# A minibinder against a HigA antidote protein

The surface covered by the binder was mostly helical, with hydrophobic side chains set among many acidic ones and a short loop running alongside. It belonged to a HigA family addiction module antidote protein from Bacteroidota, and the 89-residue binder met it mainly through its own helices 1, 4 and 5.

Target sequence: MHPSKILKEEFVEPLEITAYKLSKETFIPKCRVREILKGNRRITADRALRLSKFFGTSAKFCRELQEDYDLEEEKTSKSSEFESIKQANCNV

Starting binder: QGVLMVRRYAGEDTLIKVKNAAKKAKSLEEAIKAQIKILKAHLKKTSSHTRILESMIEDDYLLLARVKNGDPMAIKLAKAQIKKLKKAV

This is the structural model for those sequences.
């Protein structure tokens, strides 16, 4: 599930916050906010800290959503490639 | 936590429990506390999504504290989440 869907449907829409207001209060450029909400741009650590401060959530929450999405996207797009990698038998 | 997060990371059975608790709750605080209890119970018996589940519980505690302090944005968010939860499934 893309983190933009969570951010938009669970936070932005219920609070009726515009991209302009979100941009103004987080100091993220408005075009960048729109890209994040459309799912066209990652939530970096910097953006997670800004968004978490504004919404009152932990920064860890936003980062883990992005990390979870990134892993699932790679898994689904490259699963046969990853299945061919053999597990090490003596690694630490 | 909203419907999307609970359904995705804790599953439909947990969502039903959270929905029912939200319907029974007499206050925003009671609803949030009940969700925390339900998510913690799920976290104890699952090996999936544990880091995200821990973050979800932490955010519920933060939301609860802000609602107790009368934070208008926290109250608005909590009301919206609970409204969606009552309509879930």
């Amino acid at each position: 599930m893309h983190p933009s869907k969570i951010l938009k449907e669970e936070f932005v829409e219920p609070l009726e916050i515009t991209a302009y207001k979100l941009s103004k209060e987080t100091f993220i450029p408005k075009c960048r906010v729109r890209e994040i909400l459309k799912g066209n741009r990652r939530i970096t650590a910097d953006r997670a800290l800004r968004l978490s401060k504004f919404f009152g959530t932990s920064a860890k929450f936003c980062r883990e959503l992005q990390e979870d999405y990134d892993l699932e996207e790679e898994k689904t797009s490259k699963s046969s490639e990853f299945e061919s990698i053999k597990q090490a038998n003596c690694n630490v | 936590q909203g419907v999307l997060m609970v359904r995705r990371y804790a599953g439909e059975d947990t969502l039903i429990k959270v929905k029912n608790a939200a319907k029974k709750a007499k206050s925003l605080e009671e609803a949030i506390k009940a969700q925390i209890k339900i998510l913690k119970a799920h976290l104890k018996k699952t090996s999936s999504h544990t880091r995200i589940l821990e973050s979800m519980i932490e955010d519920d505690y933060l939301l609860l504290a802000r609602v107790k302090n009368g934070d208008p944005m926290a109250i608005k968010l909590a009301k919206a989440q609970i409204k969606k939860l009552k309509k879930a499934v």

Every structure and binding outcome here was computed, and none was checked by experiment. Each design was built on the best one so far, the reference, and compared with it.

## The target's first helix and nearby acids

The first design put phenylalanine in place of binder Leu4 and valine in place of Glu58. Leu4 had rested against target Lys5, Ile6, Glu9 and Glu10, while Glu58 only grazed target Ser58. The result was a predicted loss. The ring reached target Met1 but gave up packing on both glutamates, suggesting a poorer fit, though the valine may have contributed.

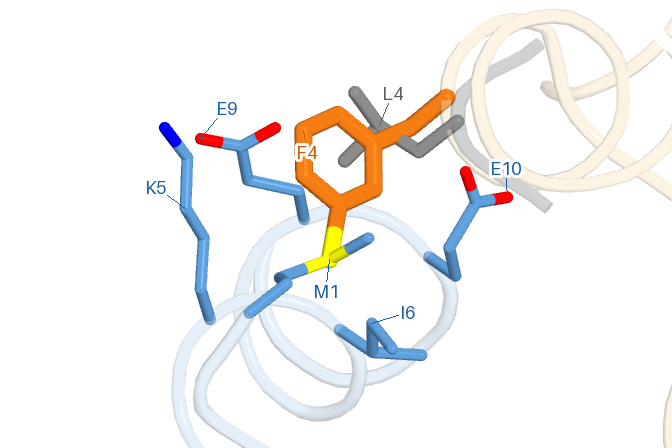
Phenylalanine in place of binder Leu4 near target Met1, Lys5, Ile6, Glu9 and Glu10, with the old side chain gray, the new one orange and the target's residues blue. In every panel, a dashed line is a polar contact in that particular model; only those that persist from model to model count as bonds in the text.

From the same starting contacts came glutamate in place of Leu4 and glutamine in place of Glu58. This pair was predicted to be deleterious. Glu4 packed only on target Met1 and brought its charge close to target Glu9, so repulsion and lost packing were plausible causes.

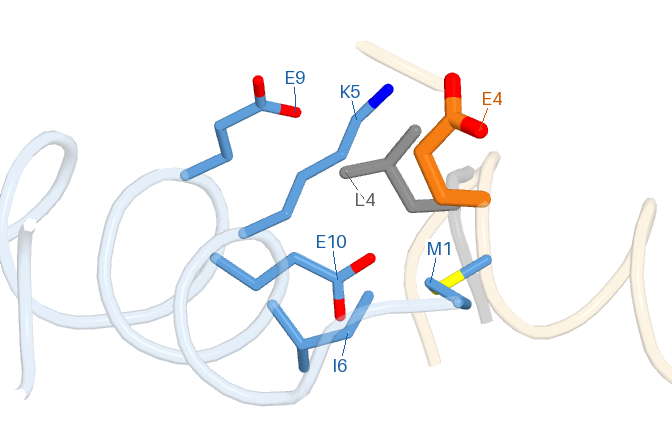
Glutamate in place of binder Leu4, near target Ile6, Glu9 and Glu10.

Next was asparagine in place of binder Arg51, which had formed a salt bridge with target Glu64. The mutation was predicted to be neutral, and the reference stayed. Asparagine hardly reached Glu64, so the bridge apparently added little.

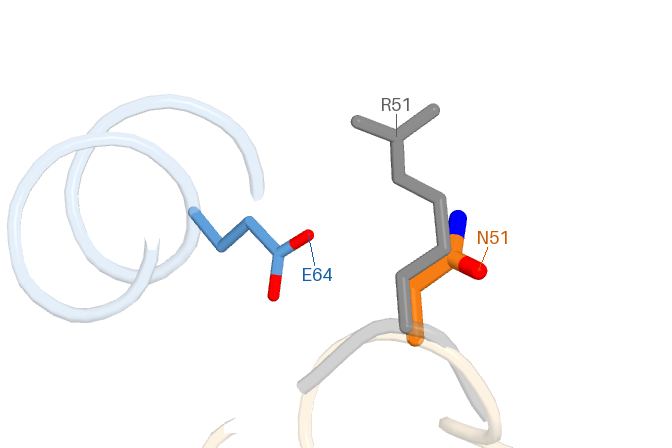
Asparagine in place of binder Arg51, beside target Glu64.

Another design had phenylalanine in place of binder Arg8 and valine in place of Leu62. Arg8 had packed on target Met1 and paired with Asp68; Leu62 had leaned on target Ser58. Predicted binding was essentially unchanged. The ring kept the Met1 contact and the valine just brushed target Gly56. This salt bridge, too, seemed dispensable.

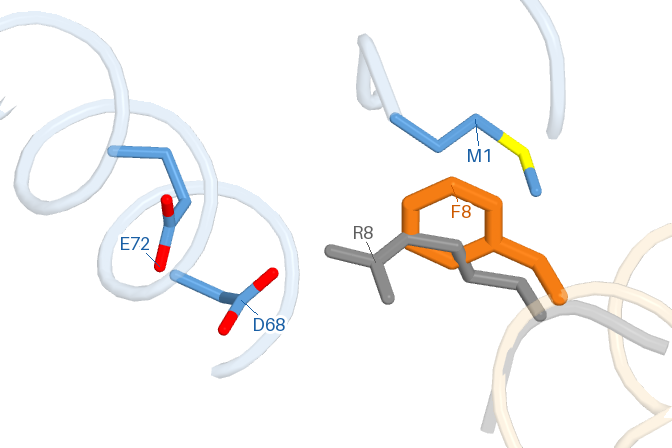
Phenylalanine in place of binder Arg8, with target Met1, Asp68 and Glu72.

Then came a single mutation, tyrosine in place of Leu4, the binder residue lying across target Lys5, Ile6, Glu9 and Glu10. It brought a predicted loss. Tyrosine packed only on target Met1 and Ile6, and leucine's backbone hydrogen bond to Glu10 was gone. The ring probably could not settle where leucine had.

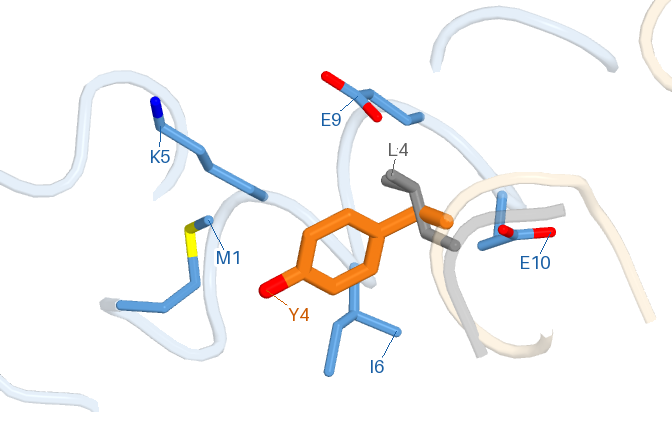
Tyrosine in place of binder Leu4, near target Met1, Ile6 and Glu10.

## Around the target's Phe11 and Ser58

The next design combined tyrosine in place of binder Arg8, the partner of target Met1 and Asp68, with tryptophan in place of Gln81, which had no lasting target contact. This was a predicted gain and became the reference. Tyr8 packed on target Met1 and hydrogen-bonded to its backbone. Trp81 packed on target Glu10 and Phe11 and bonded to the Glu10 backbone. Each side chain offered a broad ring and a hydrogen-bond donor, and either could have supplied the benefit.

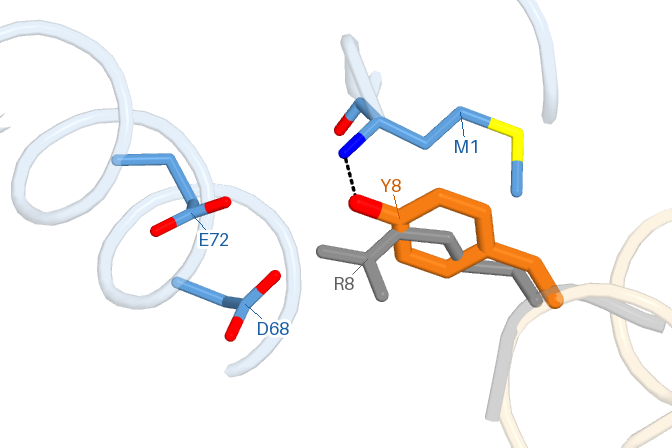
Tyrosine in place of binder Arg8, with target Met1, Asp68 and Glu72.

Alanine in place of binder Glu58 was paired with phenylalanine in place of Leu77. In this reference, Glu58 touched target Ser58 and formed a salt bridge with Lys60, while Leu77 sat on target Phe11 and Leu15. The predicted loss was large. Ala58 lost contact; Phe77 added target Phe55, but binder Met73 lost that same residue and Lys76 lost its bridge to target Glu16. The ring may have crowded its neighbours, although the mutations were not separated.

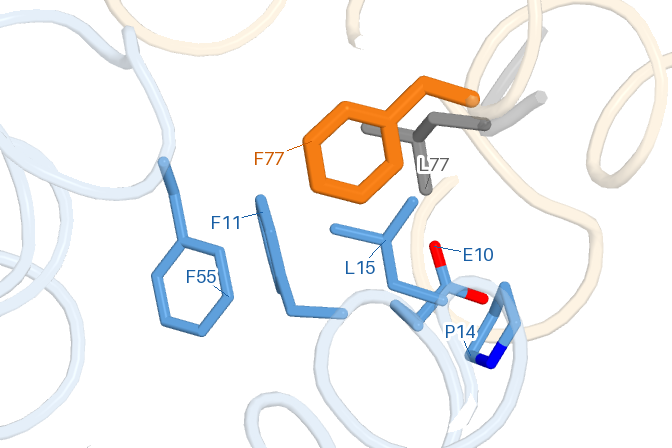
Phenylalanine in place of binder Leu77, among target Phe11, Pro14, Leu15 and Phe55.

Asparagine in place of binder Asp59 followed. The aspartate had packed on target Thr57 and Phe61 and hydrogen-bonded to both the backbone and side chain of Ser58. The mutation was predicted to be beneficial and was carried forward. Asparagine kept these contacts except the side-chain bond. A neutral amide probably cost less to bury beside Phe61 than a charged carboxylate.

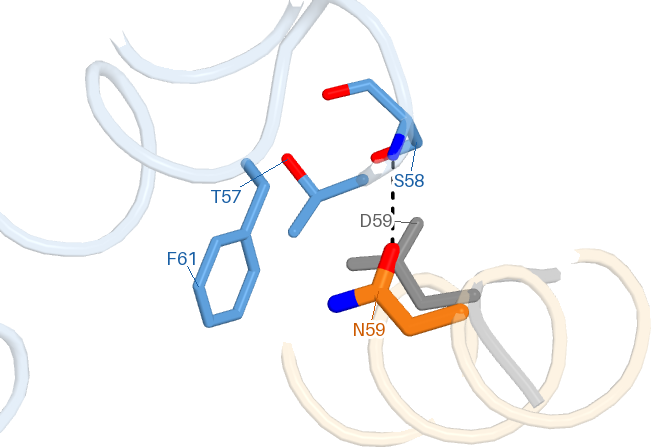
Asparagine in place of binder Asp59, with target Thr57, Ser58 and Phe61.

Valine in place of binder Leu4 came with asparagine in place of Arg66. Leu4 now touched target Met1 as well as its earlier partners; Arg66 only skimmed target Phe55 and Gly56. The pair was predicted to be neutral. Asn66 lost contact, and valine gave up target Lys5 and Ile6 but held Met1, Glu9 and Glu10, which apparently sufficed.

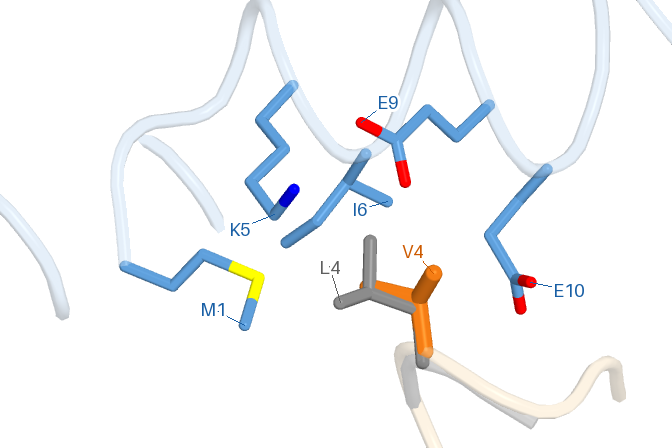
Valine in place of binder Leu4, near target Met1, Glu9 and Glu10.

With valine in place of binder Ala80, which rested on target Pro14, predicted binding hardly moved. Valine touched the same proline and found no further partner for its extra bulk.

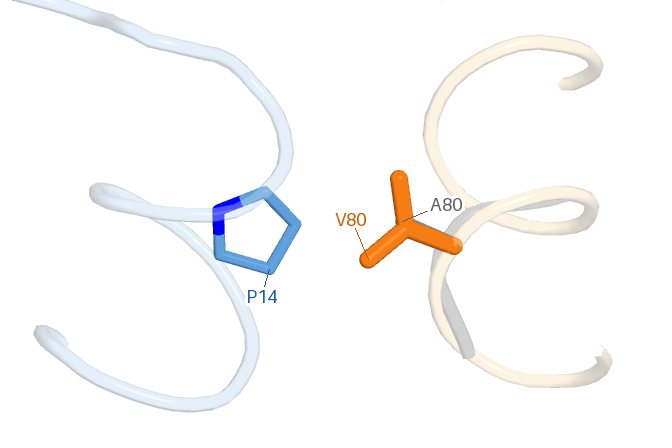
Valine in place of binder Ala80, against target Pro14.

## The acidic rim and the target's Phe61

One design put leucine in place of binder Tyr8, which was hydrogen-bonded to target Met1, and glutamate in place of Lys76, which held target Leu15 and formed a salt bridge with Glu16. A predicted loss followed. Leu8 packed on target Met1 and Ile6 without the hydrogen bond, and Glu76 scarcely reached Leu15. Reversing the charge near Glu16 was a likely cost, though both positions lost polar contacts.

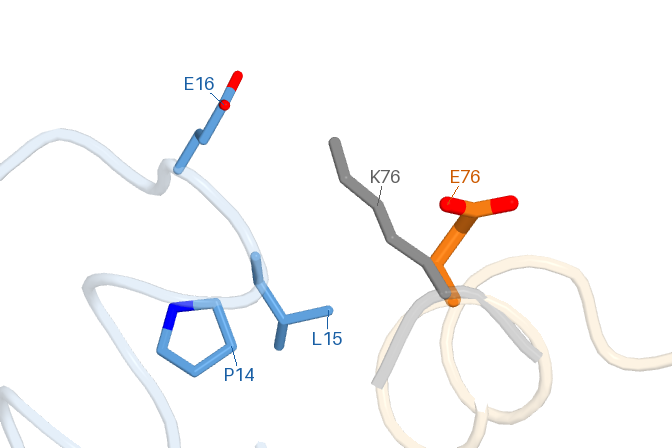
Glutamate in place of binder Lys76, near target Pro14, Leu15 and Glu16.

Aspartate in place of Leu4, on the target's first helix, was joined by leucine in place of binder Met5, which had packed on target Ile6, Glu10, Phe61 and Leu65. Together they were predicted to be deleterious. Leu5 no longer reached Leu65, while Asp4 shed most of its packing and sat near target Glu9 and Glu10. As with glutamate there, repulsion seemed likely.

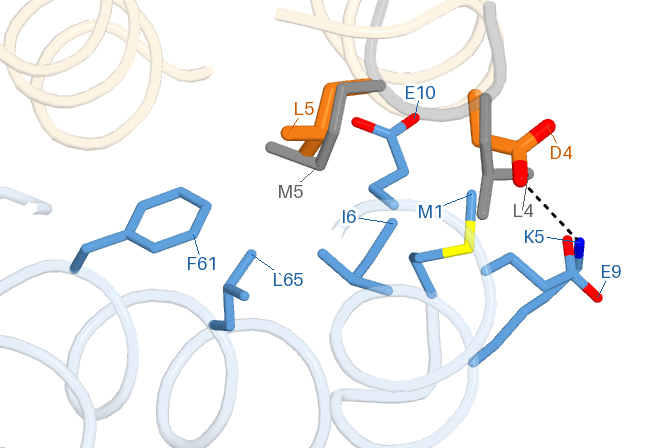
Aspartate in place of binder Leu4 and leucine in place of Met5, near target Ile6, Glu9, Glu10, Phe61 and Leu65.

Valine in place of Leu4 returned on that same helix-facing spot, now with methionine in place of binder Glu58, which had packed on target Ser58. The prediction was neutral. Valine again held target Met1, Glu9 and Glu10, and methionine only grazed Ser58. An acid at binder position 58 therefore seemed unnecessary.

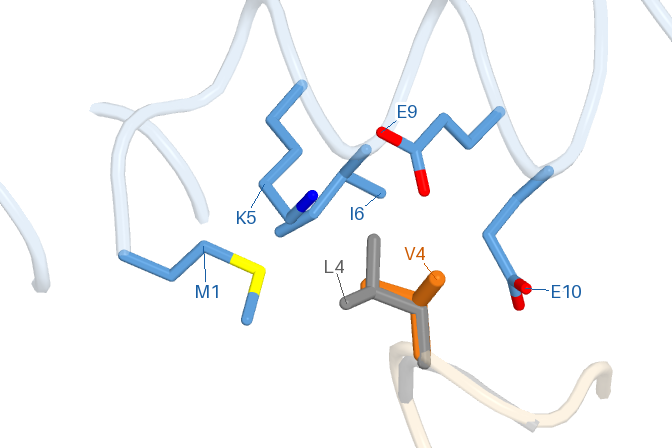
Valine in place of binder Leu4, with target Met1, Lys5, Ile6, Glu9 and Glu10.

Next came aspartate in place of binder Asn59, which lay on target Thr57 and Phe61 and bonded to the Ser58 backbone, plus lysine in place of the loosely engaged Arg66. This gave a large predicted loss, even though aspartate regained the side-chain bond to Ser58. Lys66 just brushed target Gly56. The direction agreed with the earlier single mutation at position 59, pointing to the charge, but lysine may have added to the cost.

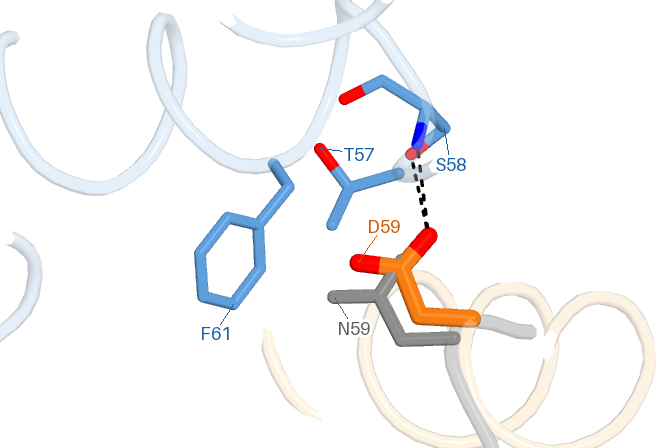
Aspartate in place of binder Asn59, with target Thr57, Ser58 and Phe61.

Lysine in place of binder Tyr9 was combined with methionine in place of Ala80; the old residues had packed on target Ile6 and Pro14, respectively. The design was predicted to be deleterious. Lys9 traded Ile6 for a salt bridge with target Asp68, Met80 stayed on Pro14, and binder Ile52 slipped off target Leu65 and Asp68. The new bridge perhaps failed to repay the disturbed packing.

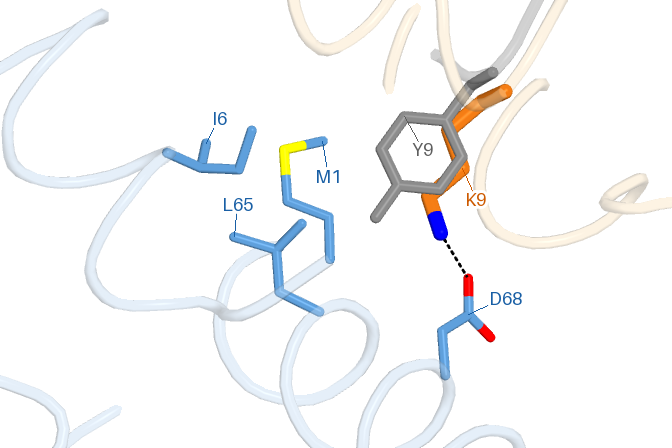
Lysine in place of binder Tyr9, near target Met1, Ile6, Leu65 and Asp68.

Another design placed methionine in place of both binder Gln1 and Ile52. Gln1 had lightly touched target Glu10 and Phe61, and Ile52 had packed on target Glu64, Leu65 and Asp68. The outcome was a predicted gain, and both mutations were kept. Binder Met1 skimmed target Glu10, Phe11 and Phe61, while Met52 retained Glu64 and Asp68 but lost Leu65. These contacts did not explain the improvement.

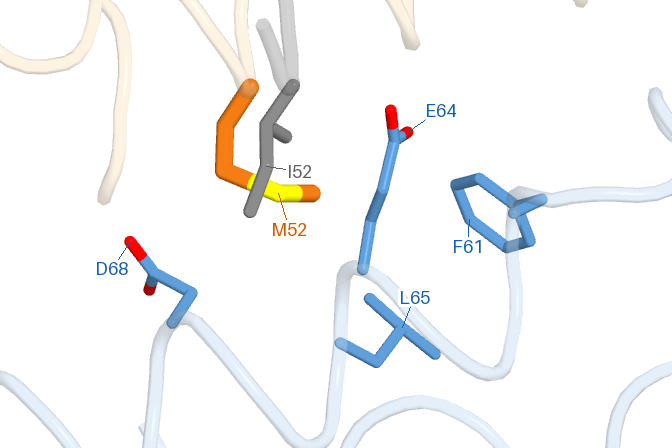
Methionine in place of binder Ile52, with target Phe61, Glu64, Leu65 and Asp68.

Methionine in place of binder Leu4, still spanning target Met1, Lys5, Ile6, Glu9 and Glu10, came with histidine in place of Met52, which lay on target Glu64 and Asp68. The pair was predicted to be strongly deleterious. Yet both residues kept their packing, Met4 made a backbone hydrogen bond to Glu10, and His52 bonded to the Glu64 backbone. Binder Glu58 and Leu62 did lose target Ser58, hinting at a shift of helix 4, but the cause remained unclear.

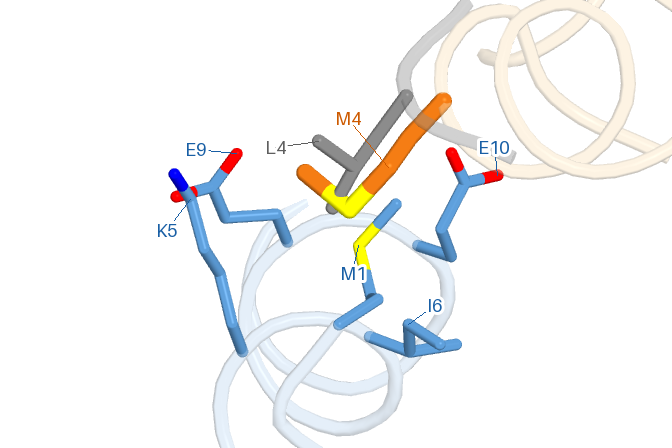
Methionine in place of binder Leu4, with target Met1, Lys5, Ile6, Glu9 and Glu10.

## The interface as a whole

The best design carried Met1, Tyr8, Met52, Asn59 and Trp81. It showed a large predicted gain over the start, with a confidently modelled interface.

Final binder: MGVLMVRYYAGEDTLIKVKNAAKKAKSLEEAIKAQIKILKAHLKKTSSHTRMLESMIENDYLLLARVKNGDPMAIKLAKAWIKKLKKAV

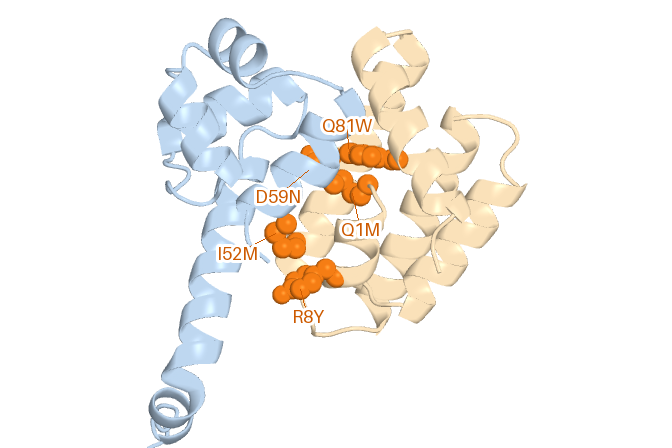
The final complex, with the target pale blue, the binder pale orange and side chains that differ from the start as orange spheres.

The predictions favored a compact aliphatic residue, leucine or valine, at binder position 4 against the target's first helix, and neutral asparagine at 59 beside target Thr57, Ser58 and Phe61. They favored the pairing of Tyr8 on target Met1 with Trp81 on target Glu10 and Phe11, and of methionines at 1 and 52.

The best model also retained binder Met5 on target Ile6 and Phe61, Tyr9 bonded to target Asp68, Met73 and Leu77 on the hydrophobic patch around target Leu15, and Lys76 paired with target Glu16. Binder position 51 tolerated asparagine, and 80 tolerated valine.

The predictions argued against rings or acids at binder position 4 and aspartate at 59. Phe77, Glu76, Lys9 and His52 in the binder also warranted caution, though each appeared only alongside another mutation. On this surface, well-fitted packing seemed to matter more than an extra salt bridge or hydrogen bond.